# Editing a minibinder against a universal stress protein

The starting design was a 68-residue minibinder modelled against a universal stress protein from *Nocardioides zeae*, with its third strand lying alongside a strand of the target. Every structure and outcome described here was computed, and none was measured.

Target sequence: MNAPVVVLHAPSEAGAAALLSAAHIAREKNSGLVVVATTSGVDDDRSEEVEREVAVGQVTAVIGAPDADVPWTLDLVRPGADAAAMLVGAVEAHEPRLLVIGSRQRSPLGKMLLGRTLQRLLLEVSVPVLVVKAGRPLDDGNV

Starting binder sequence: SSNIKVKVLREEESPRHVRVDAELTDLDSPNGESIRVSLIMSKEDYEEFKKKGGNAKALIEKYASLLN

Backbone model:
Amino acid sequence: MNAPVVVLHAPSEAGAAALLSAAHIAREKNSGLVVVATTSGVDDDRSEEVEREVAVGQVTAVIGAPDADVPWTLDLVRPGADAAAMLVGAVEAHEPRLLVIGSRQRSPLGKMLLGRTLQRLLLEVSVPVLVVKAGRPLDDGNV
Amino acid sequence: SSNIKVKVLREEESPRHVRVDAELTDLDSPNGESIRVSLIMSKEDYEEFKKKGGNAKALIEKYASLLN
């Protein structure tokens, strides 16, 4: 089995750029794509199913439904008290070749581009991480 | 399979990781728009890649053929 590309989904321009980038890489490498998303809340089966449906819809709107070229799946993760540890575990469980995440900041300097959870994830996963900086074509504003 | 220009902007080392910042341009795009990426990996893996004759540009090309 080809090691998949894993991407963290967020409903934002940066998240969409990450999805597009990850899908392109997965197609080029003939690998699978796993989309990791987090739940926002209530520990209840009905709420989780609704969140799953919403996440699938958001991902489908960006990269299309899973197909033979990009056979992606969704992994919905409940982060708990230590979100970084749970995300690291979820990513590593797929044994990926690459983790992709999105950032809106144009600056390559770093820590302000990602929250603490994502910064920890970036340092603790055992695979290369590609951070895609989604810039609007019209500039990201004055620096 | 892609017509992507890779421009390495910088390499930064920390105690355990290397970050390679690059700008990717789709040469087939009439607008010449580019995206920025950062590739972060363990220092050990980066040094192993370089021992095999690699460099920062080749590393980005390996992982960031995103625009075809």

Binder residues R36, S38 and I40 made backbone hydrogen bonds with target K133, V131 and V129, respectively. Along this pairing, binder V37, L39 and M41 covered a nonpolar surface formed by target P128, L130 and V132. The binder's second helix and tail reached target I25, K29, L98 and P128.

Each mutant was built on the best design so far, called the incumbent, and compared with it. All edits were made in the binder, and target residues are labelled as such.

## Mutant 1: R36->I, V37->Y, M41->F

All three edits fell in the pairing strand, where R36 bonded to target K133, V37 lay against target L130 and V132, and M41 touched target P128. The mutant ranked worse and was dropped. The model could not place it reliably, perhaps because the aromatic rings crowded the paired strands.

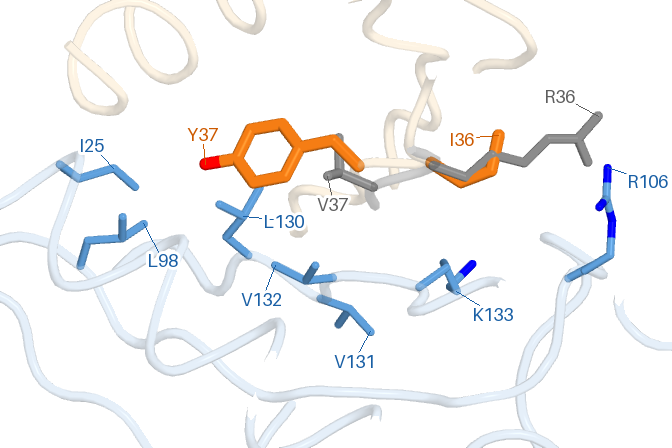
V37->Y and R36->I laid onto the earlier design's pose, with old side chains gray, new ones orange, and target residues, including L130, V132 and K133, blue. Dashes in these pictures mark polar contacts in a single prediction; some don't hold up in repeat predictions, and the text doesn't count them.

## Mutant 2: R19->I, S38->L, S65->Y

R19, in the second strand, grazed target G110, while S65 in the tail had no lasting contact. S38 paired with target V131 and hydrogen-bonded to target K133. Predicted affinity decreased, and no dependable pose emerged. Losing the serine hydroxyl may have mattered, although that edit was not tested alone.

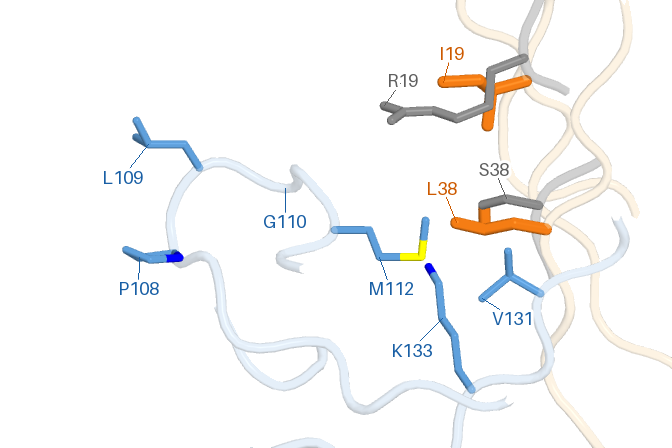
S38->L and R19->I beside target G110, M112, V131 and K133.

## Mutant 3: V37->L, L39->W

Strand residues V37 and L39 both rested on target L130, and V37 also met target V132. Enlarging them was predicted to impair binding. The binder's position became uncertain, suggesting limited room over this patch.

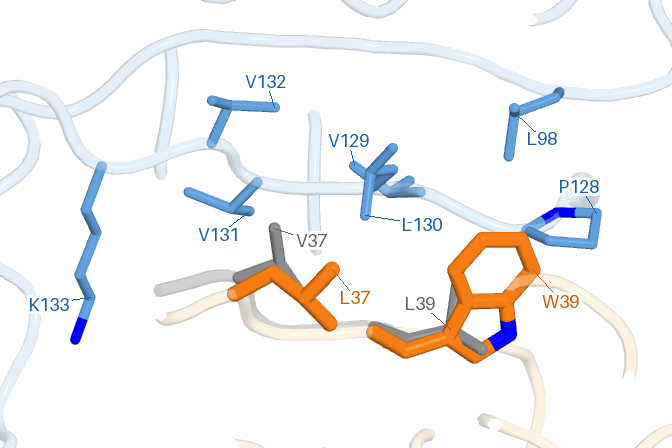
L39->W and V37->L near target L98, P128, L130 and V132.

## Mutant 4: L39->F, N68->Q

L39 lay on target L130, and the terminal N68 brushed target H24 and E28. This mutant was inferior by the score, so the starting design remained the incumbent. With no trustworthy pose to inspect, a poor fit of the rigid ring was only a possible cause.

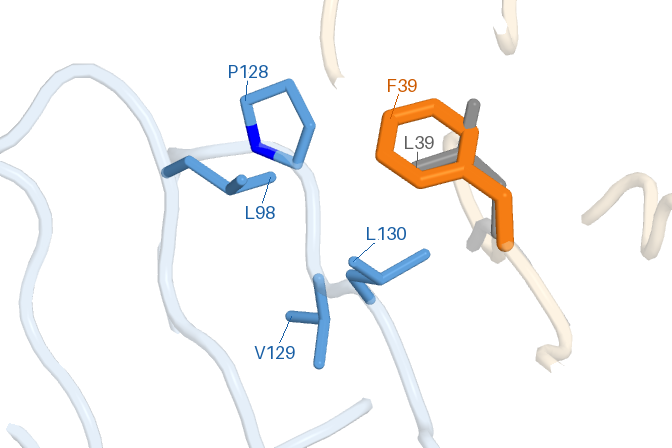
L39->F with target L98, P128, V129 and L130.

## Mutant 5: E33->P, R36->E

Loop residue E33 skimmed target P137, while R36 lay against target K133 and paired with its backbone. Predicted affinity increased greatly, and the mutant became the incumbent.

P33 made no steady contact, and E36 kept the contacts that arginine had made. Charge offered a plausible explanation, since an acidic side chain had replaced a basic one near the positive target residues K133 and R106. Proline may also have stiffened the loop, so neither edit could take sole credit.

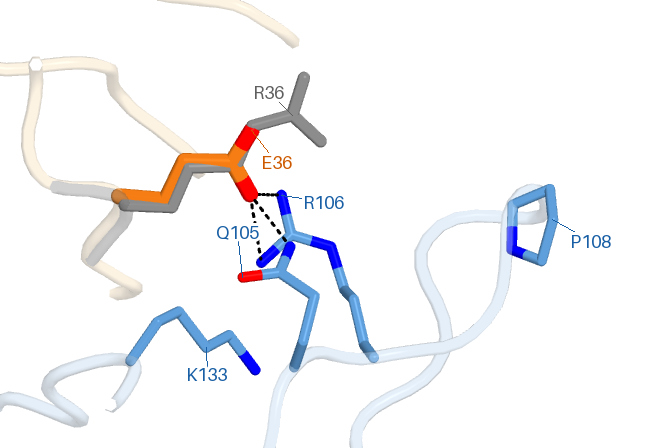
R36->E near target Q105, R106, P108 and K133.

## Mutant 6: H17->F, E36->P

H17, in the second strand, touched target L123 and hydrogen-bonded to its backbone. E36 paired with target K133. The mutant ranked far worse and could not be docked with confidence. Proline lacks the amide hydrogen used in strand pairing, and a phenylalanine side chain cannot replace histidine's hydrogen bond, so either edit could have hurt.

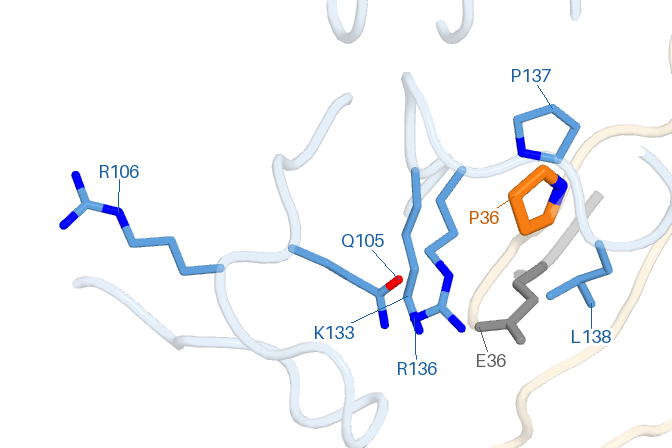
E36->P near target R106, K133, R136 and P137.

## Mutant 7: E12->I, R19->Q, A64->Y

E12, in the first strand, had no stable contact. R19 bonded to the backbone of target G110 and leaned on target M112, while A64, in the second helix, touched target L130. By the model, this mutant was far more likely to bind, and all three edits were carried forward.

Y64 nestled against target S21, H24, I25 and L130, hydrogen-bonding to target S21 and, through backbone, to target H24. I12 reached target G110. Q19 kept the bond to target G110 but left target M112, and H17 lost its bond to target L123. Tyrosine probably helped by filling space between the target's helix and strand, although its share was not isolated.

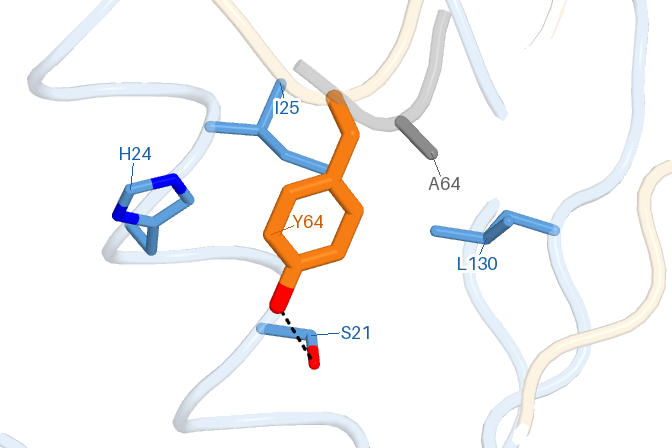
A64->Y among target S21, H24, I25 and L130.

## Mutant 8: L39->F, L67->F

L39 sat on target L130, and tail residue L67 had a backbone hydrogen bond with target K29. The pair of edits was predicted to impair binding severely.

F39 touched target L98, P128 and L130, but F67 held no steady contact. I12 and Q19 lost target G110, and I40 lost target M112. The ring at 39 may have gained local contacts at the cost of shifting the rest of the binder.

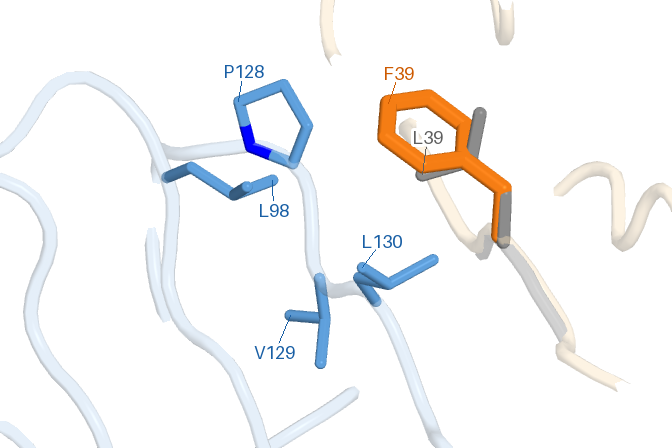
L39->F beside target L98, P128, V129 and L130.

## Mutant 9: L39->V, I40->D, M41->I

These consecutive strand residues touched target L130, M112 and P128, respectively, and I40 also paired with target V129. Predicted affinity decreased sharply, leaving no credible pose. Aspartate was a likely culprit, because burying a charge among nonpolar groups is costly and aspartate forms strands poorly.

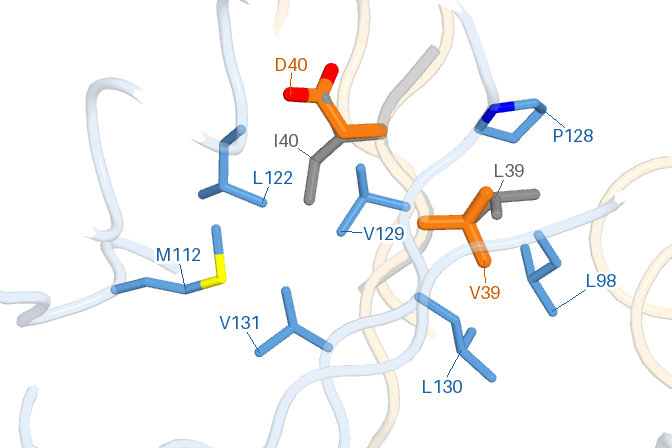
I40->D and L39->V laid onto the earlier design's pose, near target M112, L122, V129 and L130.

## Mutant 10: Y64->H, L67->Q

Y64 spanned target S21, H24, I25 and L130, while L67 had its backbone bond with target K29. The mutant ranked worse than the incumbent.

H64 retained only target I25. Q67 gained a hydrogen bond to target E28, but I12 and Q19 let go of target G110. The smaller ring seemed unable to bridge helix and strand as tyrosine had.

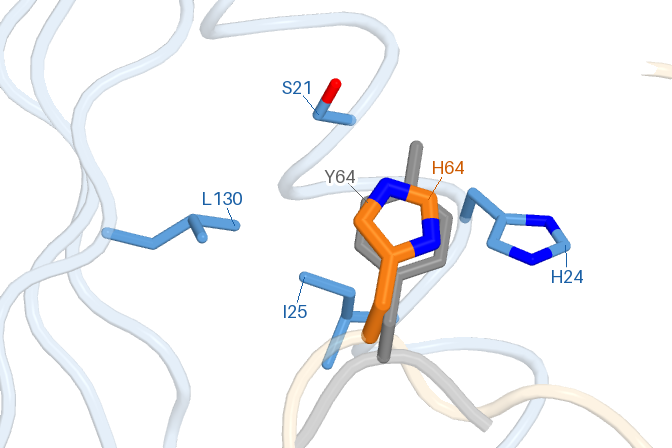
Y64->H with target S21, H24, I25 and L130.

## Mutant 11: E36->Y, V37->W, S38->I

In the incumbent, E36 formed a salt bridge as well as its backbone bond with target K133. V37 covered target L130 and V132, and S38 paired with target V131. The mutant was far inferior by the score, and its placement was unresolved. Removing the acid while adding bulk probably disrupted the strand pairing.

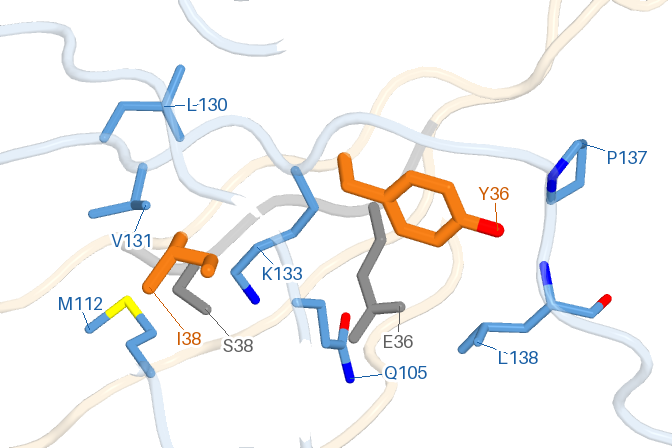
E36->Y and S38->I laid onto the earlier design's pose, near target Q105, M112, V131 and K133.

## Mutant 12: Y64->R, L66->I

Y64 lay between the target's helix and target L130, and tail residue L66 rested on target E28. The model judged this mutant much less likely to bind.

R64 only grazed target I25, and I66 scarcely reached target H24. The contacts of I12 and Q19 with target G110 vanished, as did that of I40 with target M112. A flexible, charged chain was probably a poor substitute for the ring in this partly nonpolar site.

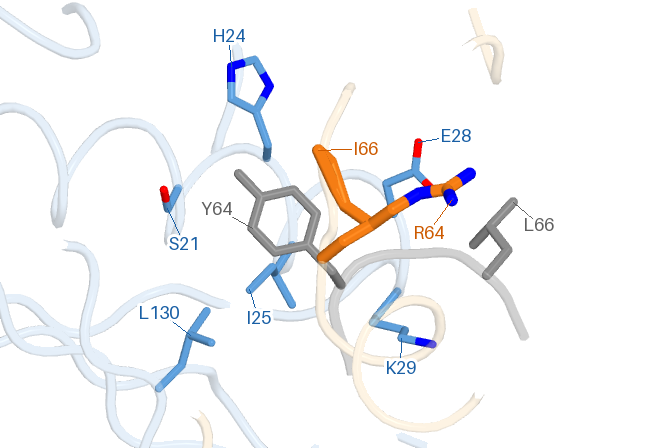
Y64->R and L66->I near target S21, H24, I25, E28 and L130.

## Mutant 13: I12->K, L67->I

I12 touched target G110, and L67 made its backbone bond with target K29. These edits were predicted to impair binding. K12 merely brushed target L109, I67 had no lasting contact, and Q19 lost its bond to target G110. Looser contact at both edges of the interface may have been responsible.

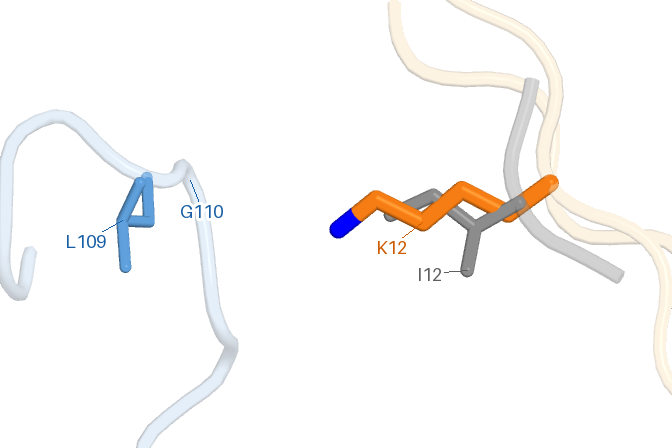
I12->K beside target L109 and G110.

## Mutant 14: R10->I, S34->A

R10, in the first strand, bonded to the backbone of target P108 and touched target G110. Loop residue S34 skimmed target P137. Predicted affinity was essentially unchanged, and the incumbent stayed.

Neither new residue held a contact, and I12 and Q19 again lost target G110. This suggested that contacts with that target loop mattered little, and that losing them did not by itself explain the earlier declines.

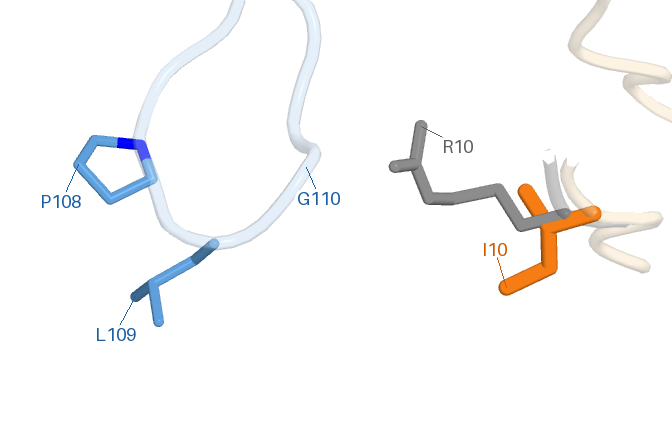
R10->I beside target P108, L109 and G110.

## Mutant 15: I35->L, S65->G

I35, at the start of the pairing strand, lightly touched target S21, while S65 had a backbone hydrogen bond with target K29. The mutant ranked better and replaced the incumbent.

L35 settled on target V132, and G65 made only glancing contact with target H24, E28 and K29. Q19 gained target M112, while I12 and Q19 lost target G110 and Y63 lost target L98. Leucine may have extended the nonpolar contact along the strand, and glycine may have eased the turn out of the helix.

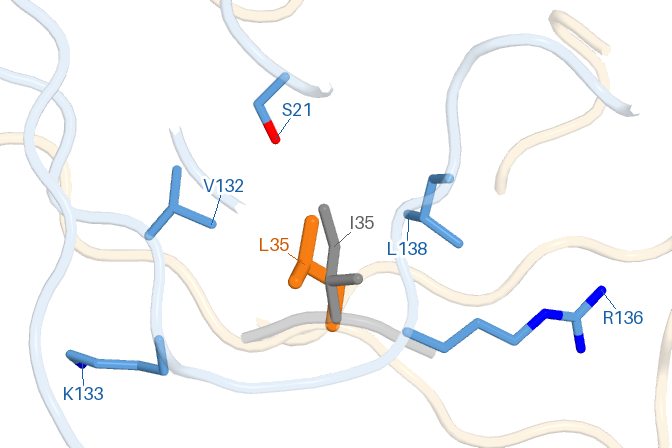
I35->L near target S21, V132 and K133.

## Mutant 16: R10->A, R16->K, S34->K

R10 now sat close to the like-charged target R106, and loop residues R16 and S34 had no steady contacts. The mutant ranked about the same and was not kept.

A10 grazed target L109, K34 paired its backbone with that of target R136, and P33 met target P137. The contacts did not explain why these apparent gains left the ranking level.

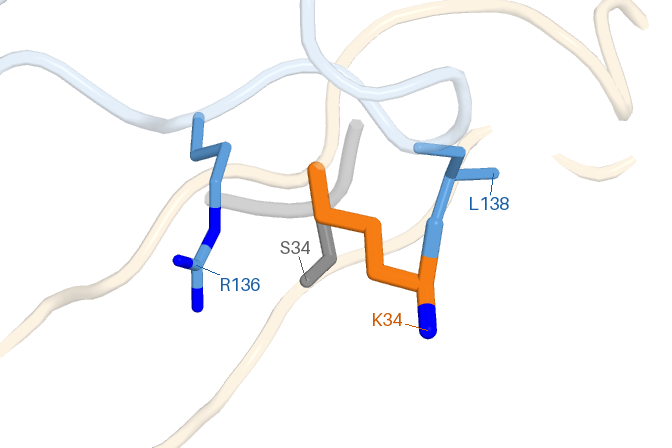
S34->K with target R136 and L138.

## The final design

Mutant 15 was the best design overall, carrying E12->I, R19->Q, E33->P, I35->L, R36->E, A64->Y and S65->G. It ranked far better than the start, and its interface was predicted with confidence.

Final binder sequence: SSNIKVKVLREIESPRHVQVDAELTDLDSPNGPSLEVSLIMSKEDYEEFKKKGGNAKALIEKYYGLLN

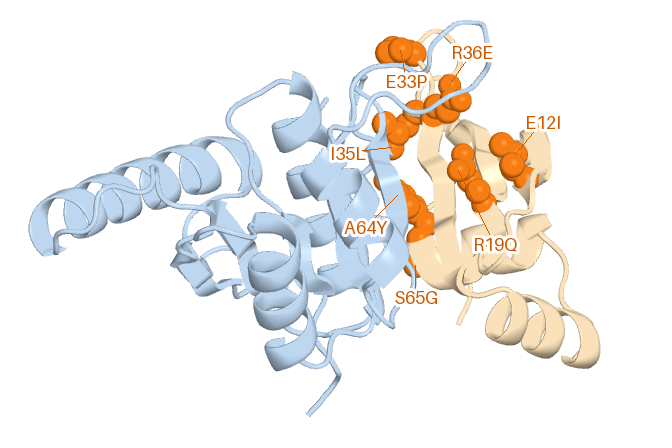
The whole final complex, with the target pale blue, the binder pale orange and side chains that differ from the start shown as orange spheres.

## What this target wants from a binder

The predictions favored a binder strand whose positions 36, 38 and 40 paired with the backbones of target K133, V131 and V129. Glutamate suited position 36, where it ended in a salt bridge with target R106, and serine at 38 offered a hydrogen bond to target K133. Moderately sized nonpolar residues completed the strand: L35, V37, L39 and M41 over target V132, L130 and P128, and I40 against target M112 and L122.

The favored place for an added ring was binder position 64, where tyrosine linked target S21, H24 and I25 to target L130. Mutants with histidine or arginine there ranked lower. Contacts around target G110 appeared dispensable.

The predictions disfavored mutants with aromatic residues at 37 or 39, larger nonpolar residues at 38, proline at 36 or aspartate at 40. Because edits always came in groups, each of these preferences remained an inference.